The target is a PqqD family protein from Eubacteriales: MKANKDFILREIAGESILLPVGGTAQKMSGLIDLNESGTLLWKRLQEECTERELVEVLLQEYDVDEATAKADVEKFIVRMRENGLIIG

The starting nanobody, numbered sequentially along its chain: QVQLQESGGGLVQPGGSLRLSCAASGFTFSDYNMYWVRQAPEKGLEWVSTIDKNGSKTYYKDSVKGRFTVSRDNAKNTLYLQMNSLKPEDAAQYYCARGNGTREMIRIVGYRGQGTQVTVSS

Backbone model:
């Protein structure tokens, strides 16, 4: 899976926003906002990766158990797909 | 439900000024950072400015620093953008948007109004 290149990241004051570009921008009615951990996952998604590799990003950066990291990544992926933000 | 209504756009000559307003309802306005974004024809959405929850910190795109001032009135649930020294490149549809007030990894920050048009022409 890989991030949809029709979205660009802007980091502002501890918040990250995804801005749509081109034709996608004309179809959208809102902004997409990422917290710190969501931003780390978005940055990993700039290259092809697996769900497991996203879980490893959280395990390396946070003091969190594997079950919690897996649940958070699953929710993240569902919301990303619902909004057309990932490919694959 | 979250509602955002932009107003105050119009036609202005280069060097002129406009003051945009964004009326917010359906959420606790003071809990959220607020954004101004704009979209010109055949361009993507462009971030313009951010103001934090209490109005103490403001942030600007480099090309508008010193010309634009973002402010908010939490008692009136209203966000403002004072635009001075307007240039042709500032012409766009302007939208306000609610920031991320939660710790969710990903959230849709909606803008609900039609936006307000700013046109700069000689």
């Amino acid at each position: 899976m890989k991030a949809n290149k029709d979205f660009i990241l802007r980091e502002i004051a501890g918040e990250s926003i995804l801005l749509p570009v081109g034709g996608t921008a004309q179809k959208m009615s809102g902004l997409i906002d990422l917290n710190e951990s969501g931003t780390l996952l978005w940055k990993r998604l700039q290259e092809e990766c697996t769900e497991r590799e996203l879980v490893e990003v959280l395990l390396q950066e946070y003091d969190v158990d594997e079950a919690t990291a897996k649940a958070d990544v699953e929710k993240f992926i569902v919301r990303m797909r619902e909004n057309g933000l990932i490919i694959g | 439900q979250v509602q955002l209504q932009e107003s105050g756009g119009g036609l202005v000559q280069p060097g002129g000024s406009l003051r945009l307003s964004c009326a917010a309802s359906g959420f606790t306005f003071s809990d959220y950072n607020m954004y101004w974004v704009r979209q010109a024809p055949e361009k993507g959405l462009e971030w313009v400015s951010t103001i934090d929850k209490n109005g103490s910190k403001t942030y600007y795109k480099d090309s508008v620093k010193g010309r634009f001032t973002v402010s908010r009135d939490n008692a009136k649930n209203t966000l403002y953008l004072q635009m001075n020294s307007l240039k042709p490149e500032d012409a766009a549809q302007y939208y306000c948007a609610r920031g991320n007030g939660t710790r969710e990894m990903i959230r849709i920050v909606g803008y609900r109004g039609q936006g307000t048009q700013v046109t700069v022409s000689s």

All structures and effects here are computed by a prediction model, not measured.

## Round 1: positions 104 and 105

In the binder's CDR3 loop, Glu104 and Met105 both make backbone hydrogen bonds to target Asn35, and Met105 nestles among target helix residues including Leu41, Leu58 and Phe76. Would Glu104 to Ser with Met105 to Pro hurt the binder's grip?

Result: Yes, predicted binding weakens. No reliable pose emerges, and neither substitution can be blamed alone.

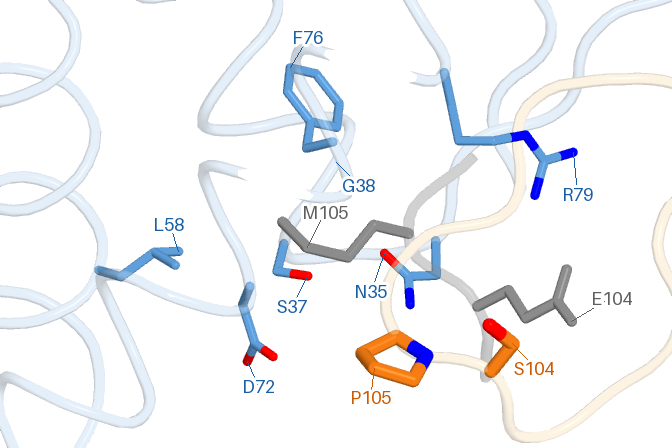
Glu104 to Ser and Met105 to Pro near target Asn35, Phe76 and Arg79, with old side chains gray, new ones orange and target residues blue. Dashes in these pictures mark polar contacts in a single prediction; the discussion ignores those that don't recur across predictions.

## Round 2: position 59

Binder Tyr59, in CDR2, rests against target Ile12 and Ala13. Does Tyr59 to Asn improve recognition?

Result: No, predicted recognition is essentially unaffected. Asn59 only grazes the target, and binder Tyr35 and Trp47 lose contacts with target Glu15 and Ile12, respectively. The ring at 59 seems dispensable, but the starting design stays.

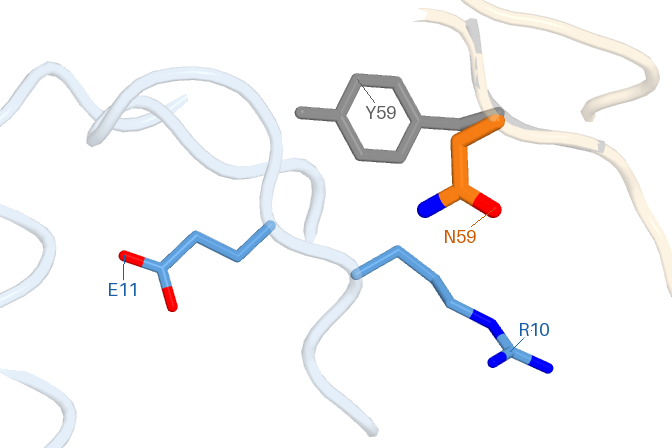
Tyr59 to Asn near target Arg10 and Glu11, with the old binder overlaid on the new pose.

## Round 3: position 33

Binder Asn33, in CDR1, lies against target Glu15. Should the Asn33 to Met variant bind worse than the best design so far?

Result: No, it is predicted to bind about the same, and is not kept. Methionine hardly reaches Glu15, suggesting that this contact contributes little here.

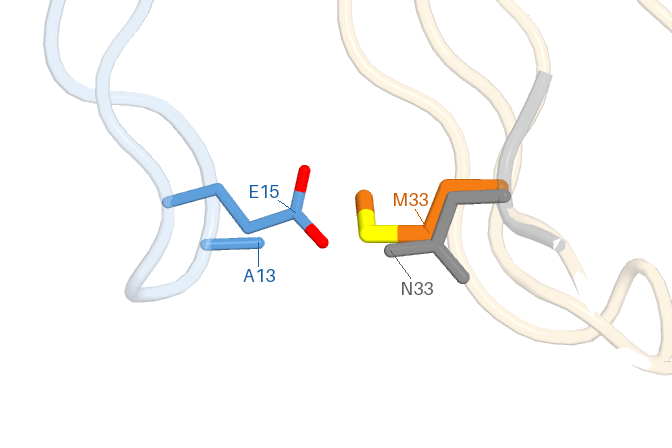
Asn33 to Met beside target Ala13 and Glu15.

## Round 4: position 106

Ile106, in CDR3, sits against target Ile32, Leu34, Phe76, Arg79 and Met80. Would Ile106 to Leu make a stronger or weaker binder?

Result: Neither; predicted binding is comparable. Leucine keeps the same neighbours, now meeting Arg79 through a backbone hydrogen bond. This largely hydrophobic patch apparently accepts either isomer, and Ile106 stays.

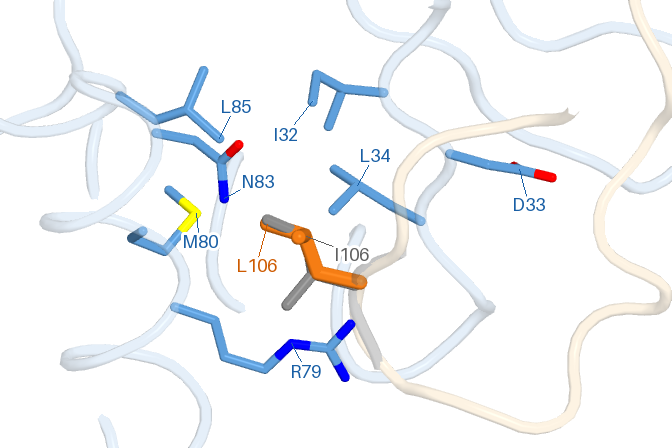
Ile106 to Leu among target Ile32, Leu34, Arg79 and Met80.

## Round 5: position 100

Asn100, in CDR3, touches target Asp33 and makes a backbone hydrogen bond to it. Is Asn100 to Arg an improvement?

Result: No, it is a predicted regression, with no dependable pose to inspect. A positive charge near aspartate looks attractive, but arginine may be too large for this spot.

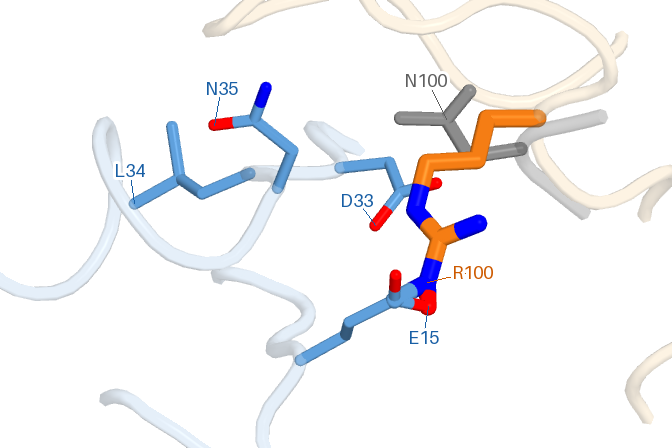
Asn100 to Arg near target Glu15, Asp33 and Asn35.

## Round 6: positions 35 and 109

Tyr35, in CDR1, hydrogen-bonds to target Glu15 and touches Ile17. Val109, in CDR3, lies against target Leu31 and pairs with its backbone. Would Tyr35 to His with Val109 to Ala loosen the binder's hold?

Result: No, binding is expected to hold steady. His35 loses the hydrogen bond but touches Ile17 and Leu31, while Ala109 preserves both of valine's interactions. Keeping a ring and the backbone pairing may suffice. Neither substitution is carried forward.

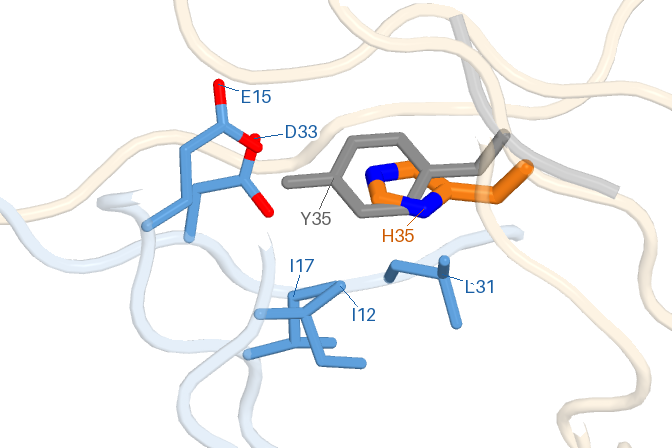
Tyr35 to His among target Glu15, Ile17, Leu31 and Asp33.

## Round 7: position 104

Binder Glu104 makes a backbone hydrogen bond to target Asn35. Does Glu104 to Met, on its own, improve recognition?

Result: No, predicted recognition worsens, and the pose is too uncertain to explain why. Methionine is similar in length but uncharged, so the carboxylate may matter.

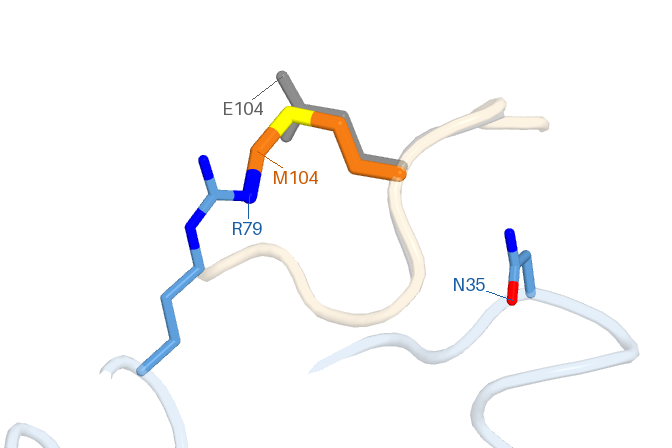
Glu104 to Met near target Asn35 and Arg79.

## Round 8: positions 104 and 110

While binder Glu104 bonds to target Asn35, Gly110, further along CDR3, just brushes target Ser29 and Gly30. Should Glu104 to Pro with Gly110 to Asp bind worse than the best design so far?

Result: Yes, it is predicted to bind worse, and the binder cannot be placed with confidence. Both substitutions restrict the backbone and alter charge, so either could be responsible.

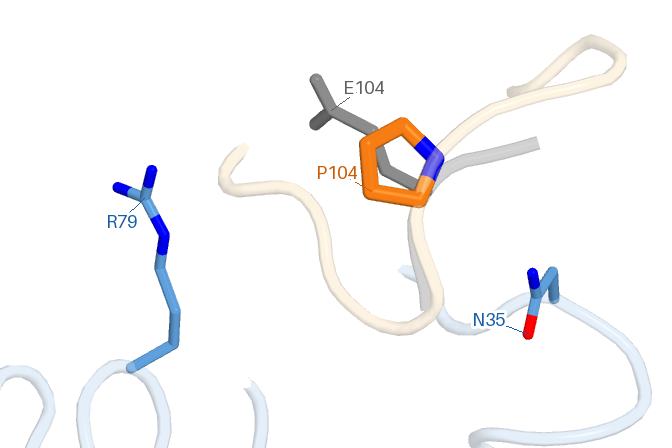
Glu104 to Pro near target Asn35 and Arg79.

## Round 9: position 102

Thr102, in CDR3, has no consistent contact with the target. Would Thr102 to Gly give a stronger or weaker binder?

Result: Much stronger, by prediction, and this becomes the best design so far. Gly102 makes a backbone hydrogen bond to target Asn35 as binder Arg103 loses its own. Further away, binder Trp47 gains contact with target Leu31, and binder Tyr59 and Tyr60 gain hydrogen bonds to target Ala13 and Arg10, respectively. Glycine allows backbone angles that threonine resists, which probably lets the loop settle more comfortably.

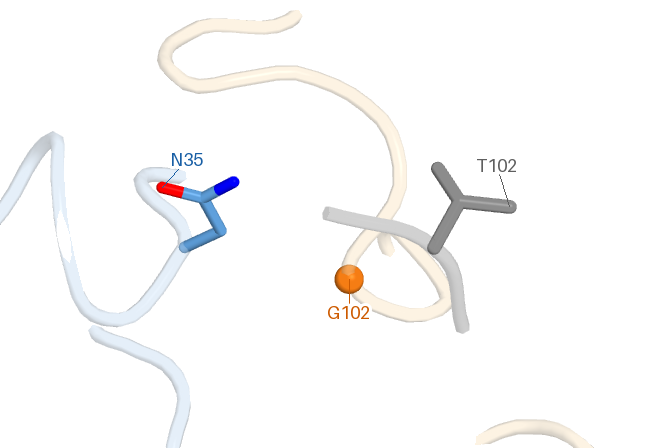
Thr102 to Gly beside target Asn35, with the old binder overlaid on the new pose.

## Round 10: position 105

Binder Met105 pairs with the backbone of target Asn35 and reaches target Ser37, Gly38, Leu41, Leu58, Asp72 and Phe76. Would Met105 to Pro alone hurt the grip?

Result: Yes, predicted binding weakens greatly. The backbone bond survives, but proline touches only Phe76 among those helix residues, and binder Trp47 also loses contacts. The short ring likely leaves the pocket underfilled.

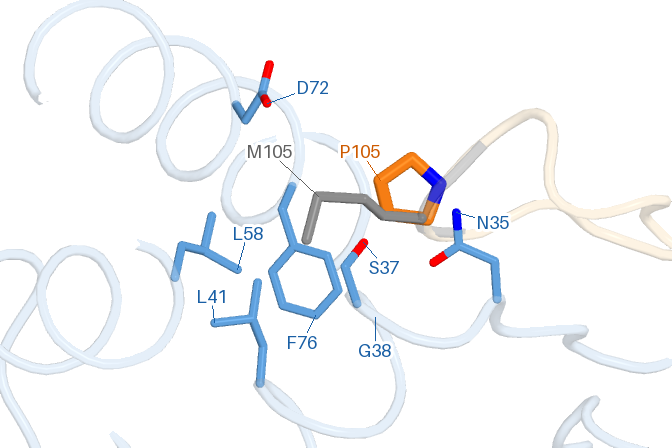
Met105 to Pro among target Asn35, Leu41, Leu58 and Phe76.

## Round 11: positions 52 and 108

Asp52, in CDR2, scarcely reaches target Ala13, while Ile108, in CDR3, touches target Gly30 and Ile32. Is Asp52 to Glu with Ile108 to Thr an improvement?

Result: Yes, a predicted improvement, and both are carried forward. The longer Glu52 rests against Ala13, while Thr108 retains only Gly30. Binder Tyr35 and Asn100 gain hydrogen bonds to target Asp33, though binder Tyr59 loses its bond to Ala13. The new bonds may explain the gain, but neither substitution can be credited alone.

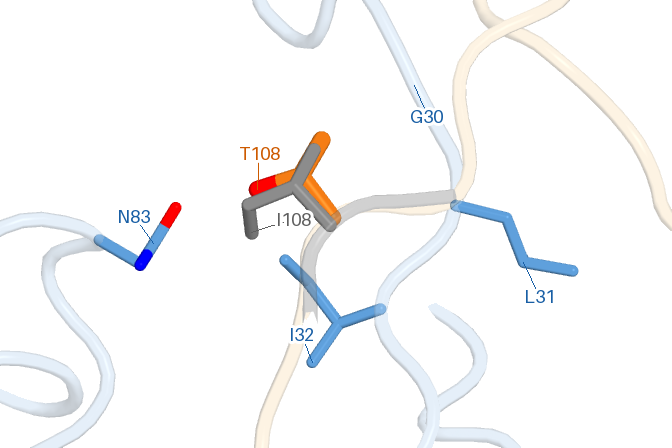
Ile108 to Thr near target Gly30, Ile32 and Asn83.

## Round 12: positions 104 and 108

Binder Glu104 now has a salt bridge to target Arg79 as well as backbone bonding to Asn35, and binder Thr108 touches target Gly30. Does Glu104 to Ile with Thr108 to Leu improve recognition?

Result: No, predicted recognition worsens sharply. Leu108 reaches target Ile32, but Ile104 loses the salt bridge and part of the backbone bonding, and binder Tyr35 loses its bond to target Asp33. Removing the glutamate is a plausible cause, consistent with round 7, although this pair does not isolate it.

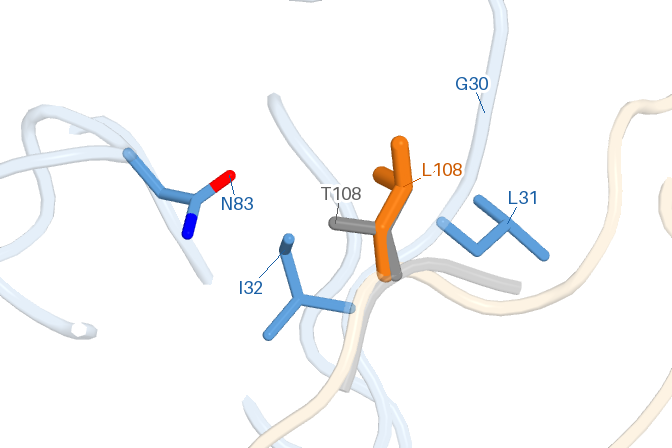
Thr108 to Leu near target Gly30, Ile32 and Asn83.

## Round 13: position 59

Binder Tyr59 now rests only on target Ile12. In this setting, should Tyr59 to Asn bind worse than the best design so far?

Result: No, it is predicted to bind better, and it is kept. Asn59 merely skims target Arg10, Glu11 and Ile12, but contacts change elsewhere. Binder Tyr35 leaves target Glu15 and Ile17 to lean on Asp33, binder Asn33 hydrogen-bonds to target Glu15, and binder Leu45 meets target Leu31. The benefit seems indirect and dependent on the surrounding sequence, since the same substitution is neutral in round 2.

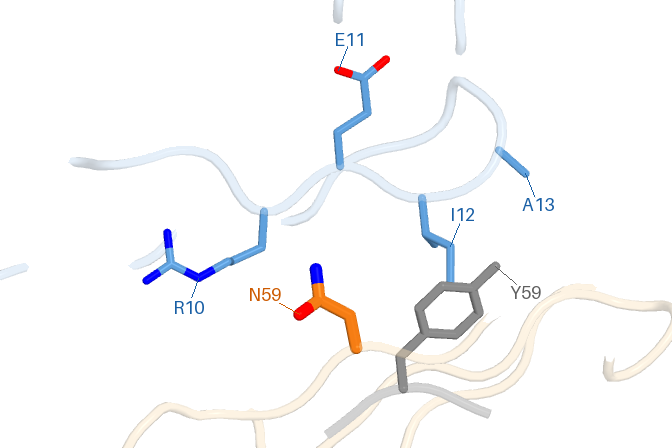
Tyr59 to Asn beside target Arg10, Glu11, Ile12 and Ala13.

## Round 14: position 35

Binder Tyr35 now both touches and hydrogen-bonds to target Asp33. Would Tyr35 to Gly make a stronger or weaker binder?

Result: Far weaker, according to the prediction. Gly35 has no lasting target contact and the pose shifts, with binder Trp47 trading target Arg10 and Leu19 for Glu15. Given the tolerance for histidine in round 6, a ring here may help brace the interface.

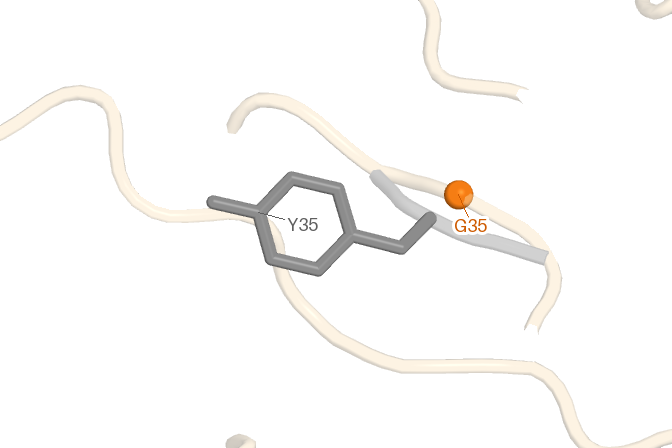
Tyr35 to Gly, with the old binder overlaid on the new pose and no target residue close enough to draw.

## Round 15: position 100

Binder Asn100 now hydrogen-bonds to target Asp33 through both side chain and backbone, and touches target Asn35. Is Asn100 to Tyr an improvement?

Result: No, it is a large predicted regression. Tyrosine adds contact with target Leu34 but forfeits the side-chain hydrogen bond, and binder Leu45, Glu52 and Lys57 lose contacts. As with arginine, extra bulk may disturb the fit.

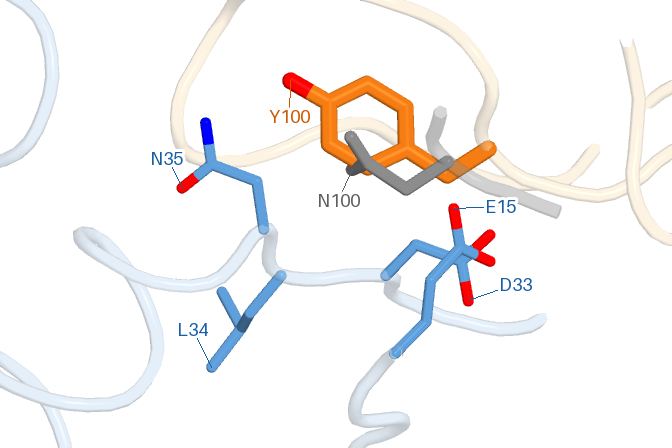
Asn100 to Tyr near target Asp33, Leu34 and Asn35.

## Round 16: position 102

Binder Gly102 makes a backbone hydrogen bond to target Asn35. Would Gly102 to Tyr hurt the binder's grip?

Result: Yes, predicted binding is much weaker. Tyr102 gives up that bond, instead bonding to the backbone of target Ala13 and touching Glu15. Binder Asn100 loses a hydrogen bond to target Asp33, and both it and binder Met105 lose packing against Asn35. Like threonine, tyrosine may obstruct a loop shape that glycine permits.

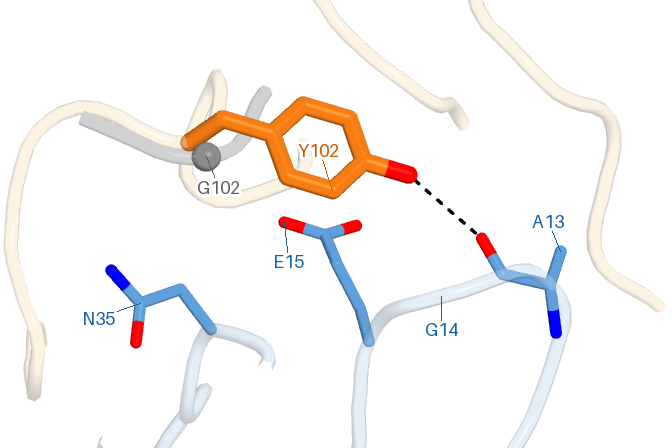
Gly102 to Tyr near target Ala13, Glu15 and Asn35.

## What this target wants

The best design overall comes from round 13. It carries Asp52 to Glu, Tyr59 to Asn, Thr102 to Gly and Ile108 to Thr, and is predicted to bind far better than the start, with a confidently modelled interface.

Its sequence is: QVQLQESGGGLVQPGGSLRLSCAASGFTFSDYNMYWVRQAPEKGLEWVSTIEKNGSKTNYKDSVKGRFTVSRDNAKNTLYLQMNSLKPEDAAQYYCARGNGGREMIRTVGYRGQGTQVTVSS

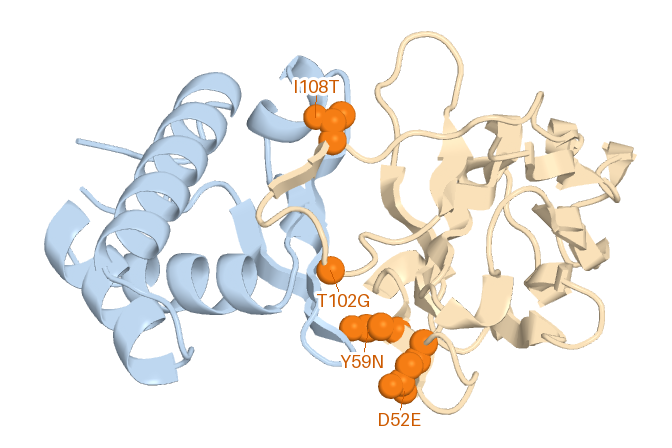
The final complex, with the target pale blue, the binder pale orange and side chains that differ from the start as orange spheres.

The predictions favor a CDR3 whose backbone pairs with the target's, joining binder Met105, Arg107 and Val109 to target Asn35, Asp33 and Leu31, respectively. Along that loop, they favor a long hydrophobic side chain at 105 to reach between the target's helices, isoleucine or leucine at 106, glycine at 102 and a compact, hydrogen-bonding asparagine at 100. Glutamate is preferred at 104, where it pairs with target Arg79. Binder Arg107 and Asp62 also form modelled salt bridges, to target Asp33 and Arg10, though neither is tested by substitution.

Outside CDR3, the predictions favor a ring at binder position 35, while framework residues Val37, Leu45 and Trp47 cover the target's strands. Binder Glu52 and Thr108 are supported only as a pair, and Asn59 only alongside the other retained substitutions.

The changes they disfavor in the binder are bulk at 100 or 102, loss of the glutamate at 104, proline at 105 and glycine at 35.